The target is a LexA family protein from Bacillaceae.

Target sequence: MGYEIVGPETVSGREVFGLLVKEDSMVGDGIYNGDTVIVVKQREISSSDIAVVAINEDEATLKRVKCEGEICMLMPSNPSLQPSLVPIKDVFIIGKVIQSRRYFE

Starting nanobody (both chains are numbered sequentially): EVQLVESGGGLVQPGGSLRLSCAASGRTFRRLNVGWFRQAPGKGRELVASIIVLFNIPYYPDSVEGRFTISRDNAKRMVYLQMNSLRAEDTAVYYCAADLLTIESSDYQYWGQGTQVTVSS

Computed backbone of the complex, before any changes:
């Protein structure tokens, strides 16, 4: 997944940023390569949220996350991809997606 | 374990500049989400800059837009806050803070001792 600074709208009192999507992990939710997602930096993520996550030293990716005990399931929304099981200590949450934007020009 | 030590505060005239430094110790520096906060007397603590980890995207609130610049040197384990065009309302204690971004930790769980910045004629 590739990233760049995109002048995101400031949401009152929250750290917000835009990321250019360079992956297909969430195409089932209508987020495609080339879209921009608006992300709020926060750690609290429900299982329905689309999160920006990293596993250890890997690049960040978009996934839904559900954790029980010491294990988290990272769930893509793409029929060609499978969920991952990852120890909770190896999961890093950058934030949650609150908006996606697609530009046709 | 992470320790943060700020330096570079001081007395400066309006319109002047200061550069604050934050030295970080610990094996996880590259994964630390670092921010600068300030607290003026009688006011709450306010985020004035942060660098989003992994992406190195800076964030600034409107109050310091265009005047403050945050930067990070991974090799030296340093984060800097360049403050230009300083105003009296920038007078505060400035804190460096770090967030591990793990599911089990709190927001900005490590803090430095603070460094005083005073903008006065």
């Amino acid at each position: 997944m590739g990233y760049e600074i995109v002048g995101p709208e400031t949401v009152s009192g929250r750290e917000v940023f835009g990321l250019l999507v360079k992956e297909d992990s969430m195409v089932g939710d209508g987020i495609y390569n080339g879209d921009t997602v608006i992300v709020v930096k926060q750690r609290e993520i429900s299982s329905s949220d689309i999160a920006v996550v990293a596993i250890n030293e890997d690049e960040a990716t978009l996934k839904r996350v559900k954790c029980e005990g010491e294990i988290c399931m990272l769930m893509p929304s793409n029929p060609s991809l499978q969920p991952s099981l990852v120890p909770i200590k190896d999961v890093f949450i950058i934030g949650k997606v609150i908006q996606s934007r697609r530009y046709f020009e | 374990e992470v320790q943060l030590v700020e330096s570079g505060g001081g007395l400066v005239q309006p319109g002047g500049s200061l550069r604050l430094s934050c030295a970080a110790s610990g094996r996880t520096f590259r994964r630390l989400n670092v921010g600068w906060f300030r607290q003026a007397p009688g006011k709450g603590r306010e985020l004035v800059a942060s660098i989003i980890v992994l992406f190195n995207i800076p964030y600034y609130p409107d109050s310091v837009e265009g005047r403050f610049t945050i930067s990070r040197d991974n090799a030296k384990r340093m984060v800097y806050l360049q403050m230009n065009s300083l105003r009296a309302e920038d007078t505060a204690v400035y804190y460096c803070a770090a967030d591990l971004l793990t599911i089990e930790s709190s927001d900005y769980q490590y803090w430095g001792q603070g460094t005083q910045v005073t903008v006065s004629s």

All structures and outcomes here are predictions from a structural model, plausible but untested by experiment.

## Trial 1

F55I+D107Q+Y108E is predicted to weaken binding, and the model cannot place the variant confidently. In the starting nanobody, F55 in CDR2 rests on a hydrophobic target patch of F17, L19, V52, A60 and I94. In CDR3, D107 forms a salt bridge with target R43, and Y108 hydrogen-bonds to target E15. The mutations shrink the hydrophobic side chain, remove the bridging charge and put an acid near E15, any of which could hurt.

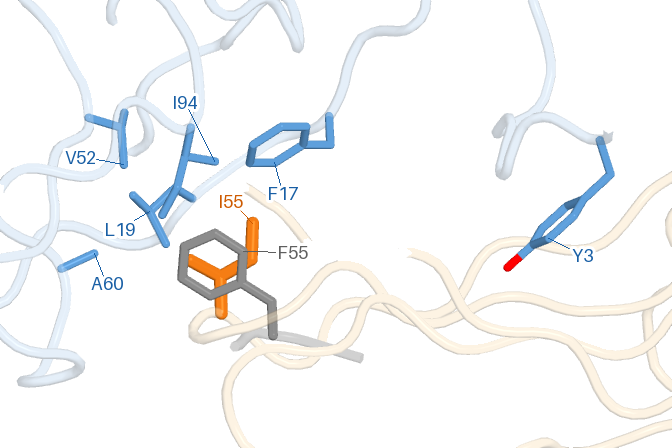
F55I near target F17, L19 and I94, with the old side chain gray, the new one orange and target residues blue. Throughout, dashed lines are the polar contacts of just the one model drawn; only those that persist from model to model count as bonds in the text.

## Trial 2

L101Q is disfavored by the calculation, which finds no reliable binding mode. L101 in CDR3 makes a backbone-to-backbone hydrogen bond with target I93. Glutamine could make that bond too, so the contact alone does not explain the result. Leucine's shape may help seat the loop against the target strand.

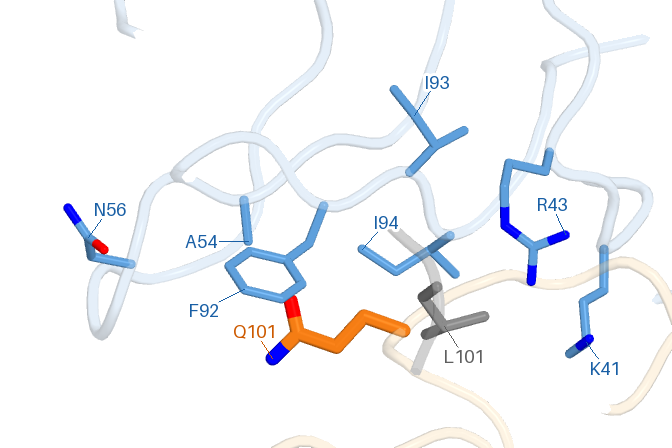
L101Q overlaid on the earlier pose, near target F92, I93 and I94.

## Trial 3

F55W+P58T+I103P is predicted to be highly advantageous and becomes the best design so far. In CDR2, W55 keeps target I94 and trades the rest of the phenylalanine's patch for A54, while position 58 has no stable contact before or after. In CDR3, P103 retains the packing on target I88, V91 and I93 and adds C67. Proline suits such a nonpolar site and may also stiffen the loop, though no mutation can be credited alone.

Elsewhere, nanobody N33 and S50 gain hydrogen bonds to target K41, and L54 meets target E57. Nanobody I52 leaves target F17, D99 loses its salt bridge to target K41, and T102 loses its backbone hydrogen bond to target R43.

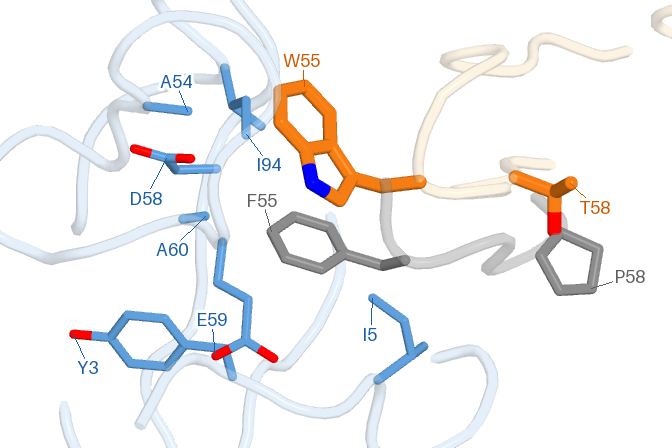
F55W+P58T, with target A54, A60 and I94.

## Trial 4

The calculation strongly disfavors Y108I, and the complex becomes uncertain. Nanobody Y108 both packs against target E15 and hydrogen-bonds to it. Isoleucine has neither the flat ring nor the hydroxyl, so this acidic site probably needs more than a hydrophobic partner.

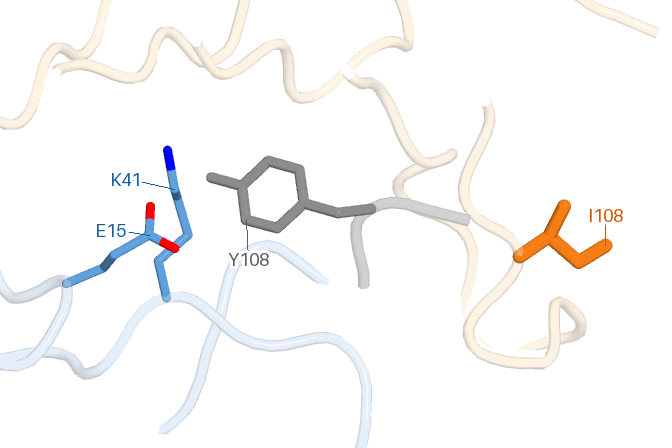
Y108I overlaid on the earlier pose, near target E15 and K41.

## Trial 5

D99W+L100M+P103A is predicted to be severely damaging, leaving no dependable model of the complex. Within CDR3, tryptophan cannot replace the salt bridge from D99 to target R43, and alanine offers less surface than P103 to target C67, I88, V91 and I93. L100 only grazes R43, so the other mutations are the likelier causes.

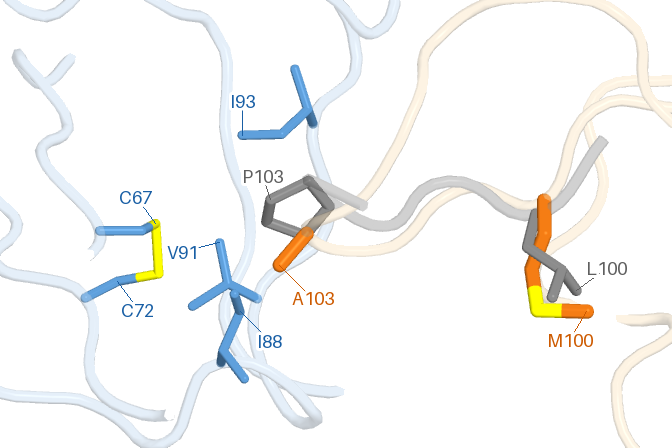
P103A+L100M overlaid on the earlier pose, near target C67, I88 and V91.

## Trial 6

Y59Q is predicted to weaken binding considerably. Y59 in CDR2 lies against target E15 and hydrogen-bonds to the backbone of target R14, whereas Q59 rests on target K41 instead. Nanobody L47 and S50 also lose E15, and D107 loses its hydrogen bond to the target R43 backbone, although S105 and S106 gain bonds to R43. The tyrosine ring appears to help hold this face of the nanobody against E15.

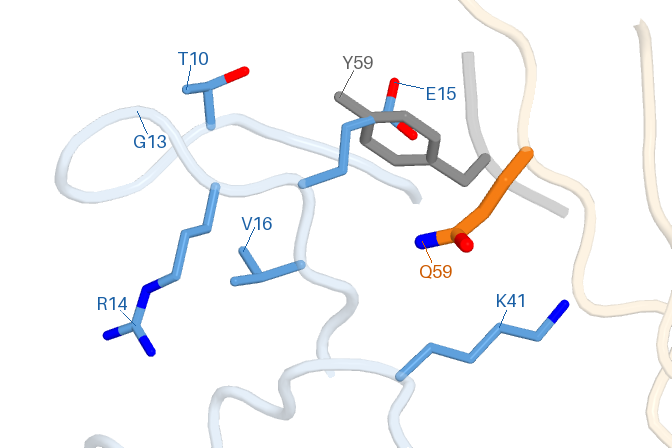
Y59Q, with target R14, E15 and K41.

## Trial 7

T102S is favored by the calculation and is carried forward. T102 in CDR3 packs against target F92, while serine only brushes target R43, V91 and I93. The contacts do not explain the gain. Dropping the methyl branch may let the loop settle more easily between nanobody L101 and P103.

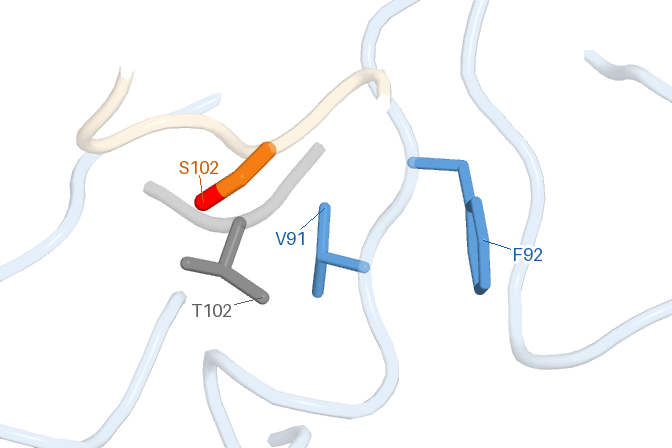
T102S, with target V91 and F92.

## Trial 8

For R31M+L54K+P103M, the prediction is much weaker binding, with no clear placement on the target. R31 in CDR1 lies on target F92, and L54 in CDR2 lies against target E57. Lysine might seem a good partner for that acid, but any benefit is hidden in this combination. Replacing the compact nanobody P103 with flexible methionine may disturb the fit around target I88 and V91.

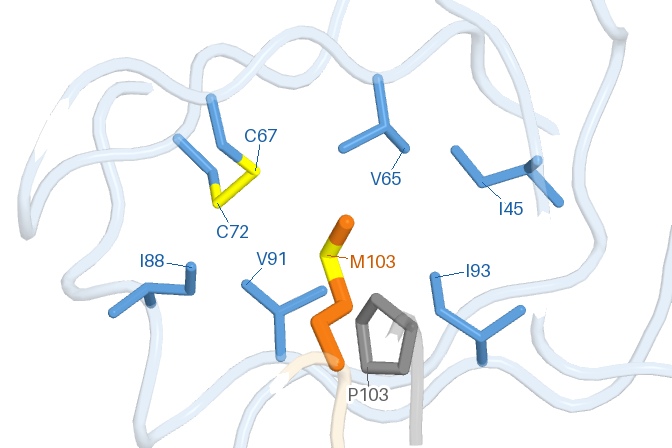
P103M, with target C67, I88, V91 and I93.

## Trial 9

Y59M+L101E+S106I is heavily disfavored, and the model settles on no convincing complex. The nanobody loses the Y59 ring that lies on target E15. It also gains a charge at position 101, where leucine packs against target R43 and F92 while bonding to the I93 backbone. Both are plausible costs, whereas nanobody S106 has only a glancing contact with R43 to lose.

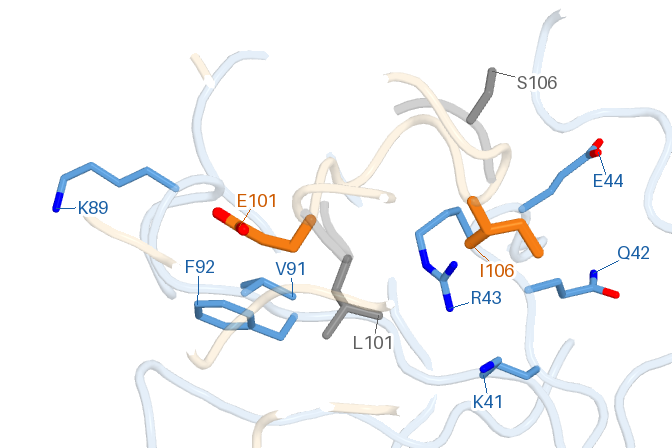
L101E+S106I overlaid on the earlier pose, near target R43 and F92.

## Trial 10

R31F+I57V+L101M is predicted to be very damaging, and its binding mode is unresolved. Nanobody R31 loses its charge beside target F92, and valine shortens I57, the CDR2 residue resting on target F17. Methionine keeps position 101 hydrophobic but removes leucine's branching. These contacts may depend on exact shape, although the effects cannot be separated.

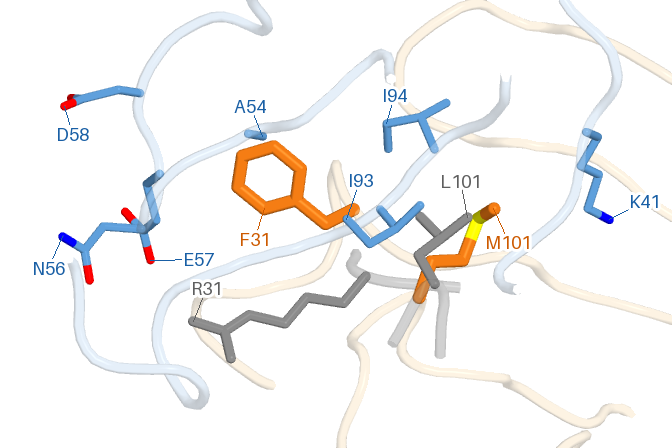
L101M+R31F, with target A54, E57 and I93.

## Trial 11

With Y108L, binding is predicted to weaken sharply, and no trustworthy complex emerges. Like isoleucine, leucine cannot hydrogen-bond to target E15 through its side chain. The agreement between these single mutations supports a need for tyrosine's ring, its hydroxyl or both.

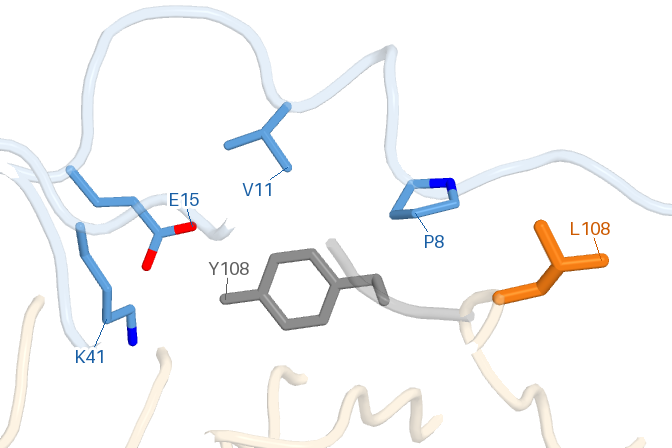
Y108L overlaid on the earlier pose, near target E15 and K41.

## Trial 12

W55Q+Y59S+E104D is strongly disfavored by the calculation. Nanobody Q55 keeps target I94 but loses A54, while S59 still touches target E15 and D104 still touches target I88. The nanobody shifts, with S102 and S105 gaining backbone hydrogen bonds to target R43. Meanwhile D99 stops packing on R43, and D107 loses target Q42 and the R43 backbone. The smaller polar residues probably support CDR2 less well than the aromatic rings.

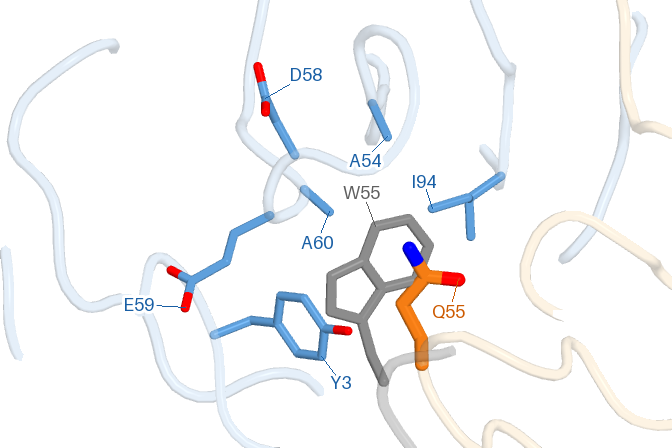
W55Q, with target A54, A60 and I94.

## Trial 13

R31F+I52P+E104D is predicted to weaken binding greatly, with the nanobody's position left in doubt. I52 in CDR2 packs against target K41 and I94, and proline there could both shorten that contact and distort the backbone. Nanobody R31, on target F92, and E104, on target I88, change at the same time, so the cause remains open.

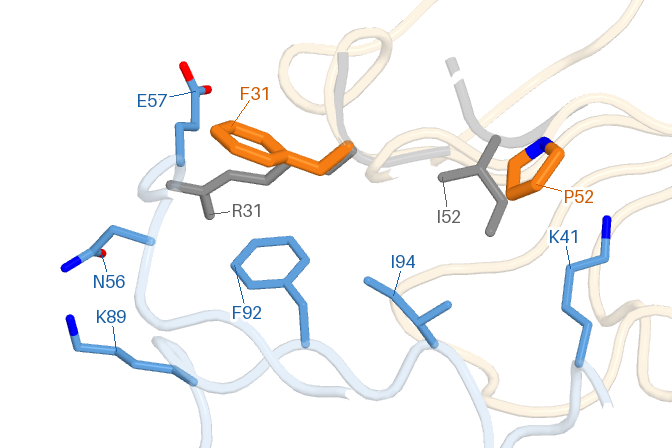
R31F+I52P overlaid on the earlier pose, near target K41, F92 and I94.

## Trial 14

The calculation puts I57V+Y59E+Y108V at a large disadvantage and yields no credible complex. The nanobody tyrosines that meet target E15 both disappear, and one becomes an acid that could repel it. Valine at 57 also has less reach toward target F17.

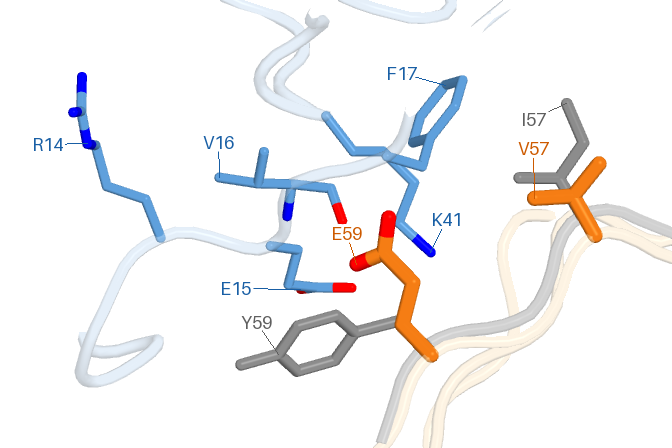
Y59E+I57V overlaid on the earlier pose, near target E15 and F17.

## Trial 15

L100D+E104R+S106K is predicted to strengthen binding and becomes the best design so far. In CDR3, R104 keeps the packing on target I88 and adds a salt bridge with target E70, which sat near the like-charged E104 in the starting design. D100 gains only a light touch on target F92, and K106 grazes target R43 as serine did. The charge reversal is the likeliest explanation, but it is not tested alone.

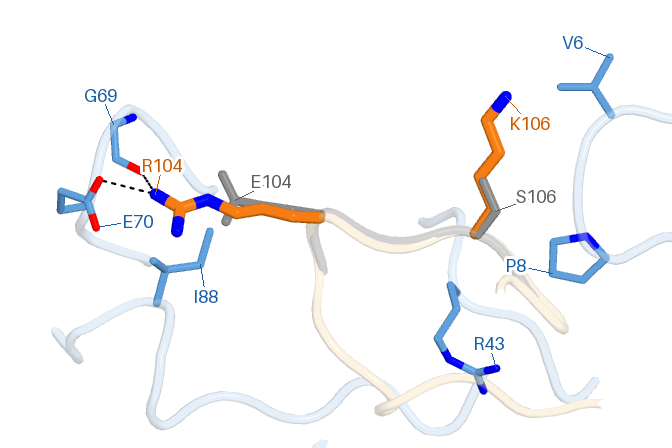
E104R+S106K, with target R43, E70 and I88.

## Trial 16

S102T+K106G+D107P is predicted to do substantial damage. Nanobody T102 regains target F92 and a backbone hydrogen bond to target R43, while G106 stays marginal. D107 packs on target Q42 and holds R43 by a salt bridge and a bond to its backbone, but P107 merely skims R43 and E44. The nanobody shifts, separating I52 from target I94 and R104 from target E70. Losing the aspartate probably matters most, though the threonine also undoes an earlier gain.

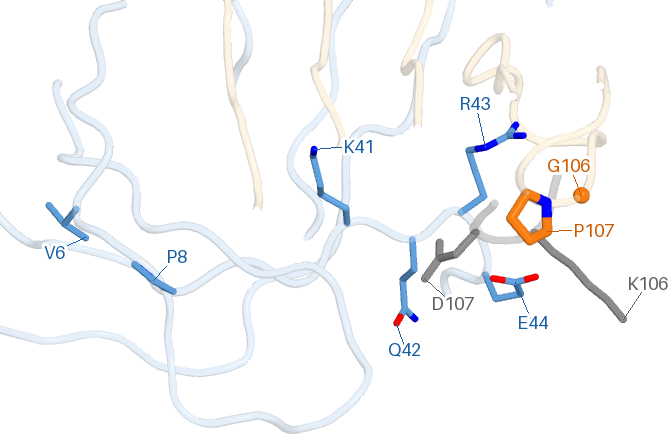
D107P+K106G, with target Q42, R43 and E44.

## Trial 17

S50G+I51T+I52F is markedly disfavored, and the model cannot dock it with confidence. Glycine removes the CDR2 hydroxyl that hydrogen-bonds to target E15 and K41. Phenylalanine may crowd the space where nanobody I52 meets target K41 and I94. Nanobody I51 has little direct contact to lose.

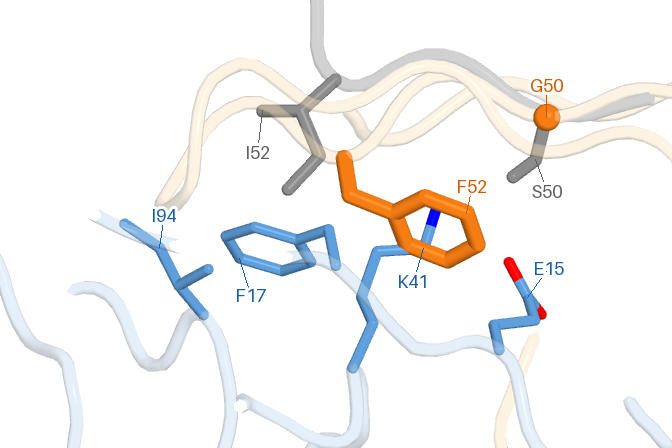
I52F+S50G overlaid on the earlier pose, near target E15, K41 and I94.

## Trial 18

Binding is predicted to be far weaker with S50Y+K106S+D107G, which has no well-defined complex. Tyrosine keeps a hydroxyl at nanobody position 50 but is probably too long to link target E15 and K41. Glycine at 107 removes the acid that pairs with target R43, while position 106 simply returns to its original serine.

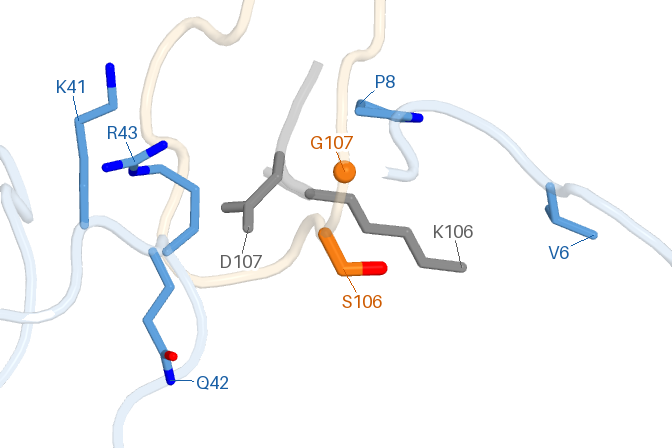
D107G+K106S overlaid on the earlier pose, near target Q42 and R43.

## Trial 19

L54F+L101N+Y108N is predicted to be highly damaging, and the model finds no secure fit. Phenylalanine adds bulk against target E57. Asparagine lacks the nonpolar surface that nanobody L101 offers target R43 and F92, and at 108 it is probably too short to reproduce tyrosine's bond to target E15.

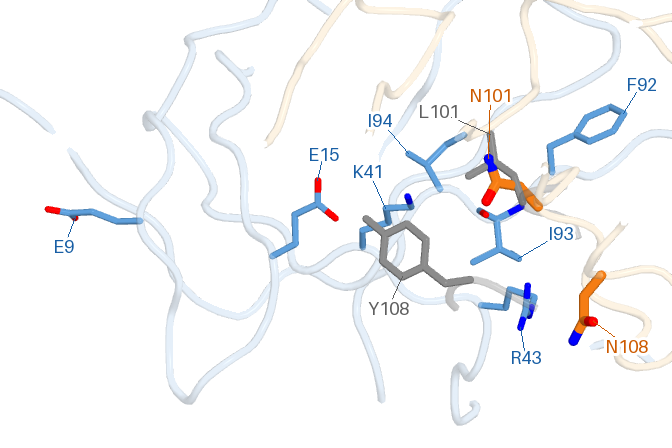
L101N+Y108N overlaid on the earlier pose, near target E15, R43 and F92.

## What the predictions favor

The best design overall comes from trial 15 and carries F55W+P58T+L100D+T102S+I103P+E104R+S106K. It is predicted to bind much more strongly than the starting nanobody, with a confidently modelled interface.

Final sequence: EVQLVESGGGLVQPGGSLRLSCAASGRTFRRLNVGWFRQAPGKGRELVASIIVLWNITYYPDSVEGRFTISRDNAKRMVYLQMNSLRAEDTAVYYCAADDLSPRSKDYQYWGQGTQVTVSS

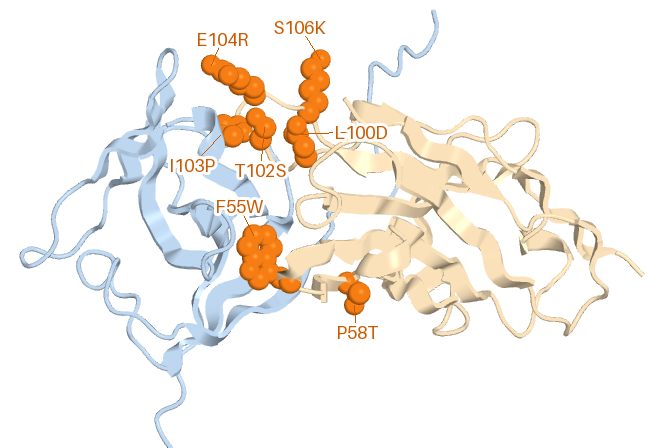
The final complex, with the target pale blue, the nanobody pale orange and the mutated side chains as orange spheres.

On the target's nonpolar surface, the predictions favor closely fitting side chains. Nanobody P103 covers target C67, I88, V91 and I93, with a small serine preferred beside it at 102. Nanobody L101 packs on target R43 and F92 and pairs with the I93 backbone. In CDR2, W55 covers target A54 and I94, I52 also meets I94, and I57 rests on target F17.

At the charged sites, the predictions favor tyrosines at nanobody positions 59 and 108 against target E15, and a small hydroxyl at 50 linking E15 to target K41, which nanobody N33 also bonds. Acids at 99 and 107 pair with target R43. Arginine at 104 pairs with target E70, and arginines at 30 and 31 with target E57.

The clearest changes to avoid are replacing nanobody Y59, L101 or Y108, each disfavored as a single mutation. Removing the acids facing target R43, or altering nanobody S50, I52 or P103, also looks unfavorable, but that evidence comes only from combined mutations.